The binder, an antibody Fv, covers a surface made mostly of β-strands on a fibronectin type-III domain of human myosin-binding protein H. Its heavy chain (HC) faces lysines and hydrophobic side chains, mainly near the domain's C-terminal end, while its light chain (LC) lies mostly over the N-terminal strands.

Target sequence: PPSSIRLLDVWGCNAALQWTPPQDTGNTELLGYMVQKADKKTGQWFTVLERYHPTTCTISDLIIGNSYSFRVFSENLCGLSTSATVTKELAHIQKA

Starting design: VH: QVQLVQSGAEVKKPGASVKVSCKASGYTFTDYAIGWFRQAPGQGLEWIGDILPLFGVTNYNEIFKGKATMTADTSTNTAYMELSSLRSEDTAVYYCSRDGIGGLLAYWGQGTLVTVSS VL: DIQMTQRPDSLSASVGDRVTMSCKSSQSLYQSDVNINFLTWYQQKPGQPPKLLIYWASNRLSGVPDRFSGSGSGTDFTFTISSLQPEDIATYYCQNSLIDPLTFGQGTKVEIK

Predicted complex (target, then binder):
């Protein structure tokens, strides 16, 4: 999995994320990342980006009044990483 | 306001275990990870790991895997860190801290001195 | 793991002096996509937890006096106290806040002559 993930900022219905590549550089080519979000109320994870190559993104269209957690999987030739790196705090979407 | 209150000092013999608590108030406990750190006398800080209470997700520094166990009790807004198989080099002040947006560690507990002596 | 090295290990200065100290990381802490250096500075007085002063290399936390500043990029960072005050006696730590495990420098102890 990625070695870390950060929630950098929250504004309006948006959350900015940044993560670092996996520390294991030896065996297989990194094909991209999968980013998922979970609404605190349901706890269910939904994919928002697939085979995404950058290590930063802004997730938009989040619902006012909700709180979100995010996680990132790495993918190589062997498939998705068995675990994901989860943000260390929830993004609180509130009216500005 | 955000407050982290840790349990009191402990004196233990080698081979014993210790469980340090960190009671949180002034914010939504489930939504922010609690990080754990230690500082041996006259030394700098070492990161042990963190736990996000909402999901119980833990991240451990590799050197503490098998040694430290972190848990969180959302009914009491309390995080715990247990060290097993204590040795004299585990003598240190142990701190909890709350993670914030951008990776900022602005809120810390007062520290818990754990002394391991034979 | 990112190793953090601080210099000097200790220093003594007079009240009013300009004080500088350095922090070097074994890997770059700069992320160009967001233009952020993930380096944090703390002050710690005996018997107290660390106090965050500077985040993202150069941003002062609200309530931190102007005399404290941070600069640098990549692997080389500097922390400055522009006019040393008696209450600034403490040990100062830099911290990698980019990649877990979070790692700290060994600290620079500041004393008054």
């Amino acid at each position: 999995p990625p070695s870390s993930i950060r929630l950098l900022d929250v504004w309006g219905c948006n959350a900015a994320l940044q993560w670092t590549p996996p520390q294991d550089t030896g065996n297989t080519e990194l094909l991209g990342y999968m980013v998922q979000k979970a609404d605190k109320k349901t706890g269910q994870w939904f994919t928002v980006l697939e085979r995404y190559h950058p290590t930063t993104c802004t997730i938009s269209d989040l619902i006012i009044g909700n709180s979100y957690s995010f996680r990132v999987f790495s993918e190589n030739l062997c498939g998705l990483s068995t675990s994901a790196t989860v943000t260390k705090e929830l993004a609180h979407i509130q009216k500005a | 306001q955000v407050q982290l209150v840790q349990s009191g000092a402990e004196v233990k013999k080698p081979g014993a275990s210790v469980k340090v608590s960190c009671k949180a108030s002034g914010y939504t406990f489930t939504d922010y990870a609690i990080g754990w750190f230690r500082q041996a006398p006259g030394q700098g800080l070492e990161w042990i790991g963190d736990i996000l209470p909402l999901f119980g997700v833990t991240n451990y520094n590799e050197i503490f895997k098998g040694k430290a166990t972190m848990t969180a009790d959302t009914s009491t807004n309390t995080a715990y860190m247990e060290l097993s198989s204590l040795r004299s080099e585990d003598t240190a002040v142990y701190y909890c801290s709350r993670d914030g947006i951008g990776g900022l560690l602005a809120y810390w507990g007062q520290g818990t001195l754990v002394t391991v002596s034979s | 793991d990112i190793q953090m090295t601080q210099r000097p290990d200790s220093l003594s200065a007079s009240v009013g002096d300009r004080v500088t100290m350095s922090c070097k990381s074994s890997q770059s802490l700069y992320q160009s996509d967001v233009n952020i250096n993930f380096l944090t500075w703390y002050q710690q007085k005996p018997g107290q937890p660390p106090k965050l002063l500077i985040y993202w290399a150069s941003n002062r936390l609200s309530g931190v006096p102007d005399r404290f500043s941070g600069s640098g990029s990549g692997t080389d960072f500097t922390f400055t106290i522009s006019s040393l005050q008696p209450e600034d006696i403490a040990t100062y730590y830099c911290q990698n806040s980019l990649i877990d495990p979070l790692t700290f420098g060994q600290g620079t102890k500041v004393e008054i002559k």

Binder residues carry HC or LC, and all others belong to the target. Numbering is sequential along each chain. Every structure and every effect on binding here is a computational prediction, not a measurement.

## Mutant 1

HC G103 in CDR-H3 grazes R6, and LC D33 in CDR-L1 rests on T56. Does HC G103M + LC D33R reduce affinity for the target?

Prediction: Yes, affinity seems to fall sharply, so the starting design stays. No reliable bound structure emerges, leaving it unclear whether the added bulk or the reversed charge is responsible.

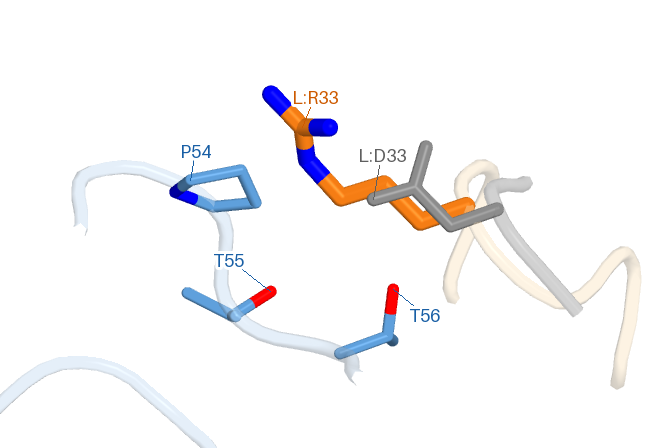
LC D33R near target P54, T55 and T56, with the old side chain in gray, the new one in orange and the target's residues in blue. In every panel, a dashed line is a polar contact in that particular model; the discussion ignores those that don't recur across predictions.

## Mutant 2

HC T28 in CDR-H1 brushes K40, and HC L54 in CDR-H2 lies against K40 and L90. Which direction does binding move with HC T28E + HC L54F?

Prediction: Upward, making this the best design so far. HC E28 forms a salt bridge with K40, and HC F54 keeps both of the leucine's contacts. Charge pairing and a broader hydrophobic face may each contribute.

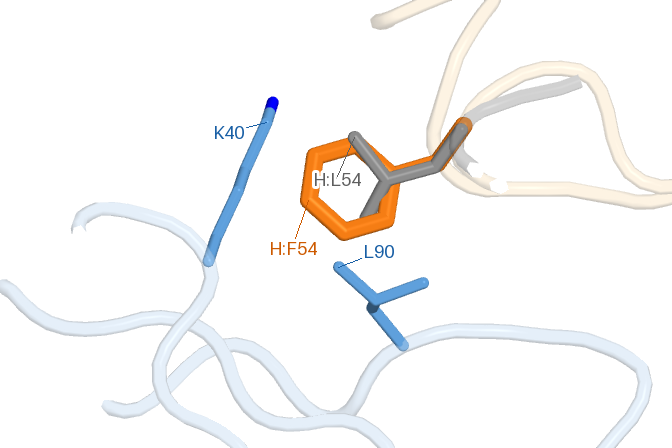
HC L54F beside target K40 and L90.

## Mutant 3

HC D31 in CDR-H1 pairs with the charge of K40, hydrogen-bonds backbone to backbone with L90 and contacts H92. LC D33 hydrogen-bonds to T55 and touches T56. Does HC D31P + LC D33S hurt binding?

Prediction: Yes, badly, and both swaps are dropped. The model cannot place the binder with confidence. Proline has neither a charge nor a backbone NH, so it may disrupt this bonding network, though the serine could also contribute.

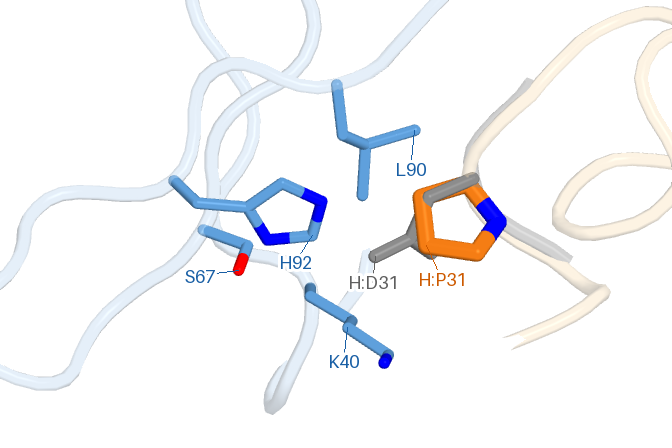
HC D31P among target K40, S67, L90 and H92.

## Mutant 4

HC F55 in CDR-H2 sits against W45 and S69, and HC I101 in CDR-H3 against L7 and L8. Does HC F55L + HC I101H strengthen, weaken or preserve binding?

Prediction: Strengthens, by this estimate, and both swaps carry forward. HC L55 retains W45, while neighboring HC F54 gains A38, G43 and S69, perhaps using the vacated room. CDR-H3 trades its backbone bond with L7 for a backbone hydrogen bond between HC H101 and E89.

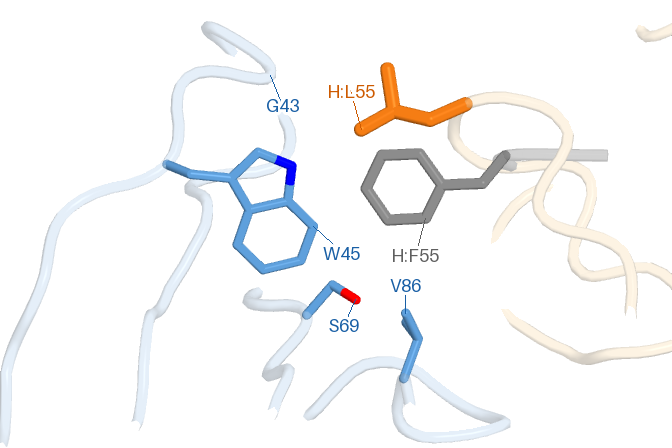
HC F55L with target G43, W45, S69 and V86.

## Mutant 5

HC L55 leans on W45, and LC V34 in CDR-L1 on L8 and Q18. Does HC L55N + LC V34I reduce affinity?

Prediction: Yes, it seems to decrease, and mutant 4 remains the best design so far. LC I34 adds T56, but HC N55 leaves W45, and HC F54 loses A38 and G43. A polar amide probably suits the tryptophan's surface less well than leucine does.

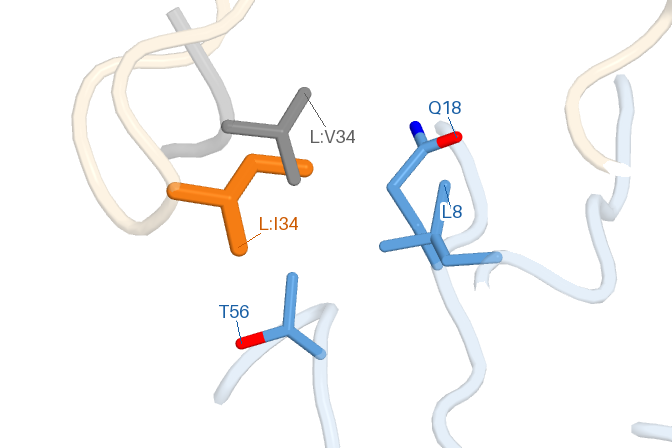
LC V34I with target L8, Q18 and T56.

## Mutant 6

HC V57 in CDR-H2 touches V86. HC D99 in CDR-H3 lies against K88. Which way does binding move with HC V57I + HC D99Y?

Prediction: Upward, so both swaps are kept. The new residues have the same partners, and the gain comes despite losing the HC H101 bond to E89 and the LC D100 salt bridge to K88. Larger side chains may cover the valine and the lysine's hydrocarbon stem more fully.

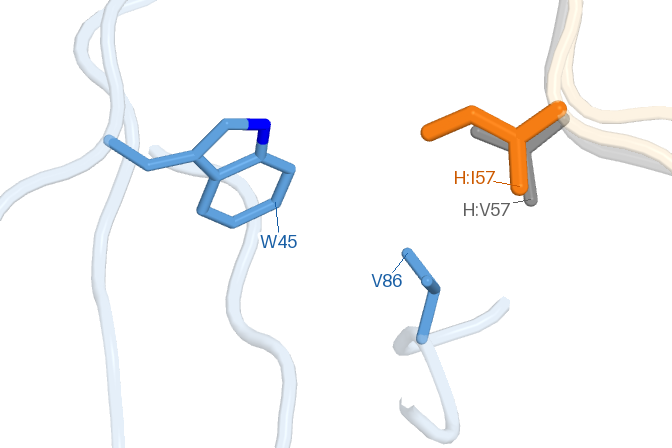
HC V57I near target W45 and V86.

## Mutant 7

LC F38 in CDR-L1 lies against R6. LC L98 in CDR-L3 makes backbone hydrogen bonds with S4 and R6 and touches T20. Does LC F38Y + LC L98R hurt binding?

Prediction: Yes, and mutant 6 stays in place. LC Y38 hydrogen-bonds to Q18, but LC Q31 loses its own bond there. LC R98 no longer bonds to R6, possibly because the two positive charges repel.

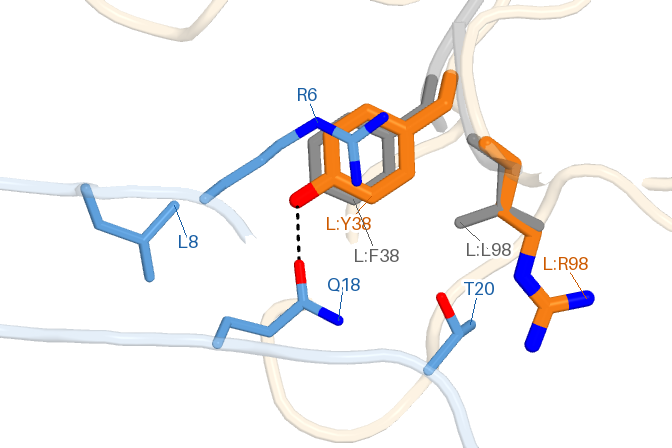
LC L98R and LC F38Y with target R6, L8, Q18 and T20.

## Mutant 8

HC L55 contacts G43 and W45, while LC I99 in CDR-L3 covers S3, T20 and Q23. Is HC L55D + LC I99G likely to strengthen, weaken or preserve binding?

Prediction: It weakens binding greatly, and neither swap is kept. Both new residues only skim the target, and HC F54 again loses A38 and G43. Removing hydrophobic contact at two separate sites is the likely cost.

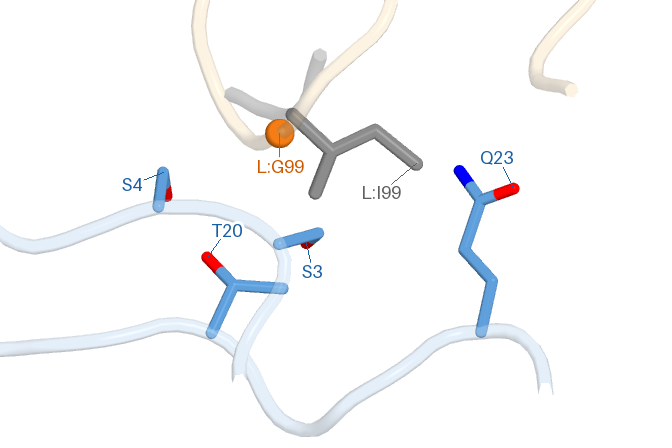
LC I99G with target S3, S4, T20 and Q23.

## Mutant 9

HC Y99 rests on K88, and LC D33 engages T55 and T56. Does HC Y99S + LC D33L reduce affinity?

Prediction: Yes, it seems to drop steeply, so the pair is discarded. HC S99 hardly reaches K88, and LC L33 contacts L8 in place of the threonines. Losing both the ring and a hydrogen bond may explain it. Every mutant replacing LC D33 fares very poorly, though always with a second swap present.

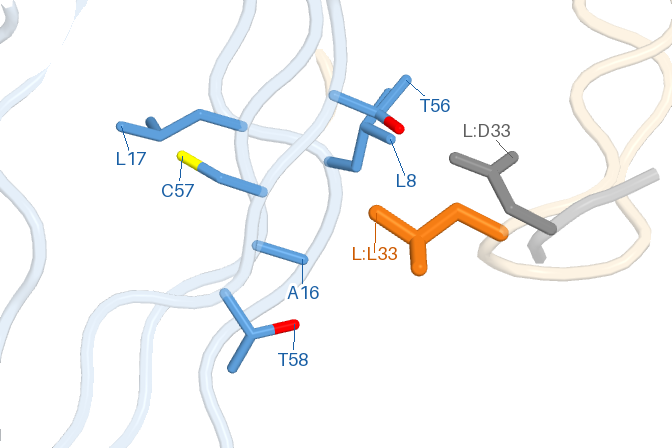
LC D33L, with the old binder laid onto the new pose, near target L8, A16, T56 and T58.

## Mutant 10

HC D50 in CDR-H2 forms a salt bridge with K88, and HC H101 lightly touches L8 and E89. Where does binding go with HC D50Q + HC H101Y?

Prediction: Downward, leaving mutant 6 ahead. HC Q50 offers K88 a neutral hydrogen bond, and HC Y101 finds no firmer contact than histidine. The lost charge pair probably matters, even though LC D100 regains its bridge to K88.

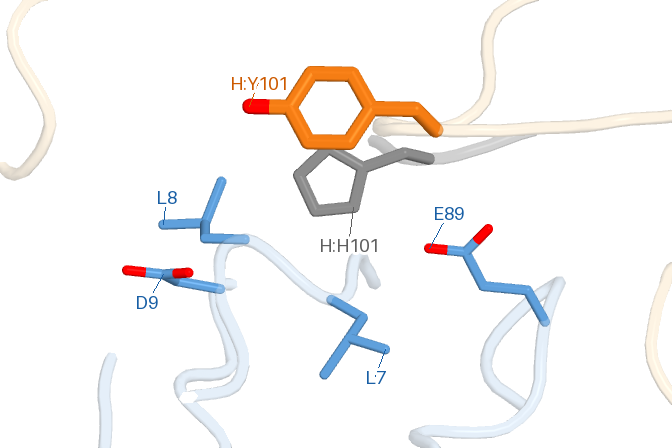
HC H101Y near target L7, L8, D9 and E89.

## Mutant 11

HC I57 meets V86, and LC F38 meets R6. Does HC I57S + LC F38R hurt binding?

Prediction: Yes, it does, and both swaps are set aside. HC S57 still touches V86, but has little nonpolar surface to offer. LC R38 puts a positive charge beside R6, a probable source of repulsion.

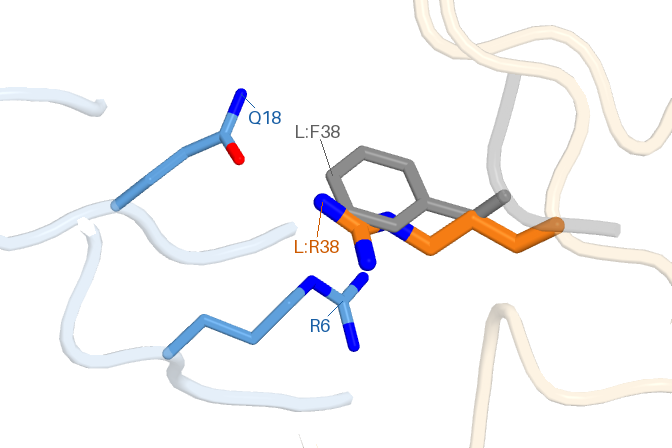
LC F38R beside target R6 and Q18.

## Mutant 12

HC D31 bridges to K40 and contacts L90 and H92, while HC Y99 lies along K88. Does HC D31N + HC Y99H strengthen, weaken or preserve binding?

Prediction: Weakens, by this estimate, so mutant 6 remains. HC N31 keeps the backbone bond to L90, but loses H92 and holds K40 by a hydrogen bond only. HC H99 still touches K88. The missing charge, the smaller ring or both could be responsible.

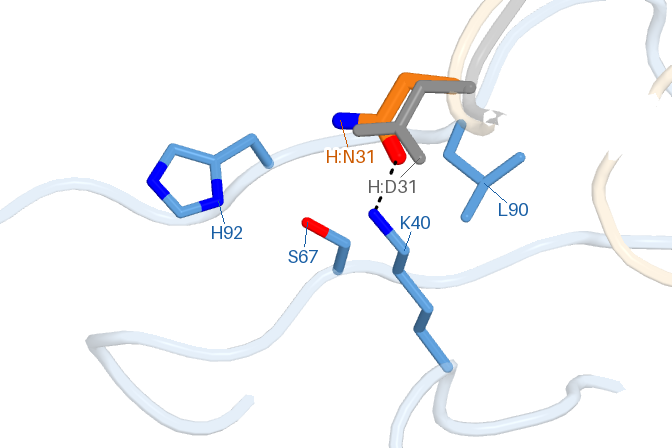
HC D31N among target K40, S67, L90 and H92.

## Mutant 13

HC T30 in CDR-H1 hydrogen-bonds to K40, and LC P101 in CDR-L3 has no lasting contact with the target. Does HC T30D + LC P101T reduce affinity?

Prediction: No, affinity seems to increase, and this becomes the best design so far. HC D30 only grazes K40 and L90, and LC T101 makes no regular contact. Elsewhere, LC D1 and LC Q27 gain hydrogen bonds to Q23, and LC D100 meets S4. Replacing proline may let the light chain settle differently, but the swapped residues' own contacts do not explain the gain.

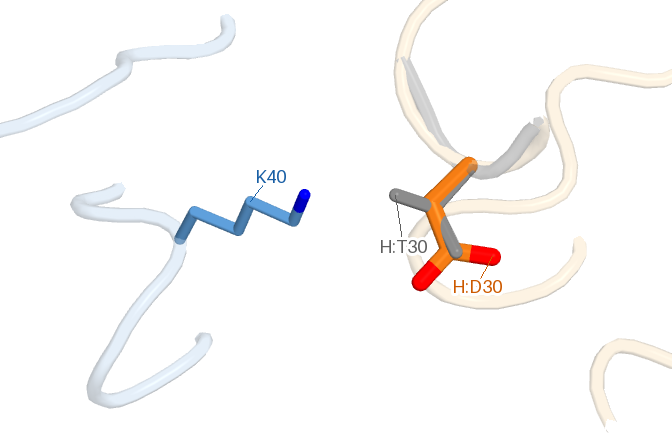
HC T30D near target K40.

## Mutant 14

HC Y32 in CDR-H1 sits against E89, and HC Y99 against K88. Which direction does binding take with HC Y32W + HC Y99I?

Prediction: Downward, so mutant 13 stands. Both residues keep their partners, but HC G102 loses its backbone hydrogen bond to E89. The changed shapes may nudge CDR-H3 out of position.

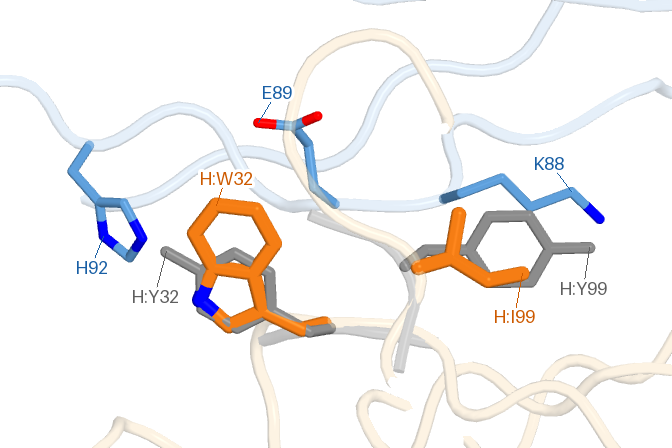
HC Y32W and HC Y99I with target K88, E89 and H92.

## Mutant 15

HC D30 lies at the fringe of K40 and L90, and LC Q27 in CDR-L1 hydrogen-bonds to Q23. Does HC D30Y + LC Q27S hurt binding?

Prediction: No, binding is essentially unchanged, and the swaps are not adopted. HC Y30 settles against K40, while the HC E28 salt bridge and the LC D1 and LC Q27 bonds to Q23 disappear. The new contact may offset those losses, or they may matter little.

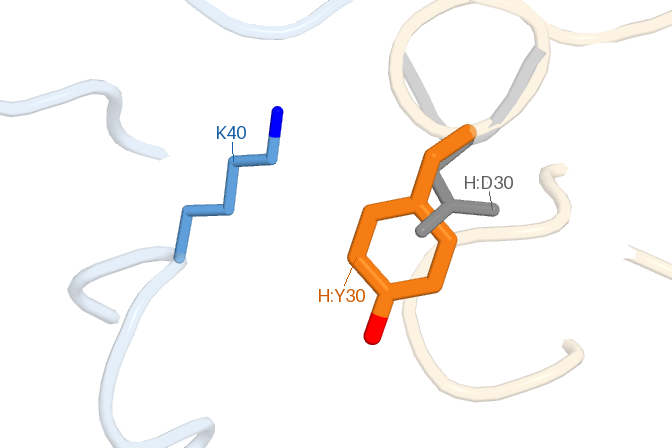
HC D30Y near target K40.

## Mutant 16

HC D30 brushes K40 and L90, and HC H101 brushes E89. Does HC D30Q + HC H101N strengthen, weaken or preserve binding?

Prediction: Preserves it, by this estimate, and the best design so far stays. HC Q30 rests on K40, and HC N101 makes a backbone hydrogen bond with E89. Both positions appear to tolerate a neutral amide.

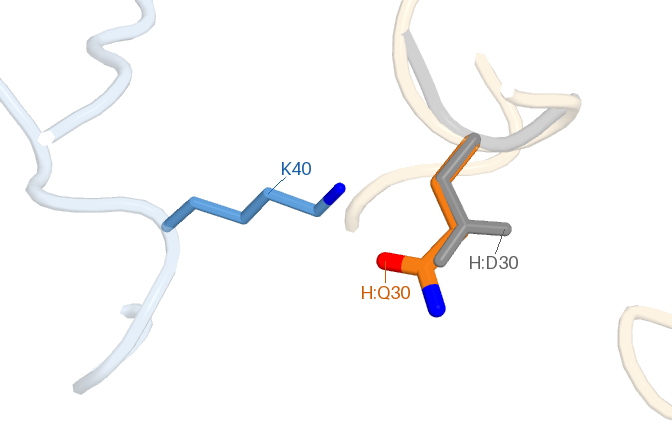
HC D30Q near target K40.

## What the target wants

Mutant 13 is the best overall, carrying HC T28E + T30D + L54F + F55L + V57I + D99Y + I101H and LC P101T. It is predicted to bind far better than the starting design, with moderate confidence in the modelled interface.

Final design: VH: QVQLVQSGAEVKKPGASVKVSCKASGYEFDDYAIGWFRQAPGQGLEWIGDILPFLGITNYNEIFKGKATMTADTSTNTAYMELSSLRSEDTAVYYCSRYGHGGLLAYWGQGTLVTVSS VL: DIQMTQRPDSLSASVGDRVTMSCKSSQSLYQSDVNINFLTWYQQKPGQPPKLLIYWASNRLSGVPDRFSGSGSGTDFTFTISSLQPEDIATYYCQNSLIDTLTFGQGTKVEIK

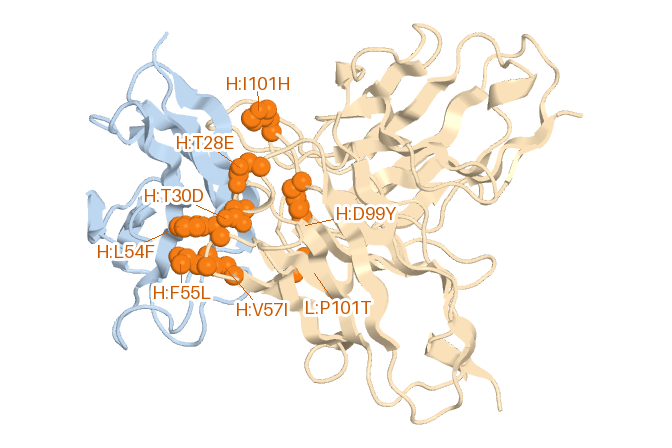
The whole final complex, with the target pale blue, the binder pale orange and side chains that differ from the start as orange spheres.

Because the swaps come in pairs, individual preferences are inferences. The predictions favor acids facing the two lysines: HC E28 and HC D31 at K40, and HC D50 at K88. They also favor tyrosine at HC 99 alongside K88, since mutants with serine, histidine or isoleucine there all fall behind. CDR-H2 does best with hydrophobic residues: HC F54 over K40 and L90, HC L55 on W45 and HC I57 on V86. Backbone bonds from HC D31 to L90 and HC A33 to K88 hold CDR-H1 along the target's strand.

On the light chain, the predictions favor LC D33 at T55 and T56, LC F38 against R6, and LC L98 and LC I99 over the N-terminal stretch, where CDR-L3 makes backbone bonds. HC 30 is permissive, and HC 101 accepts histidine or asparagine.

The predictions argue against placing arginine near R6, neutralizing HC D31 or HC D50, putting polar residues at HC 55 or HC 57, and stripping the side chain from LC 99.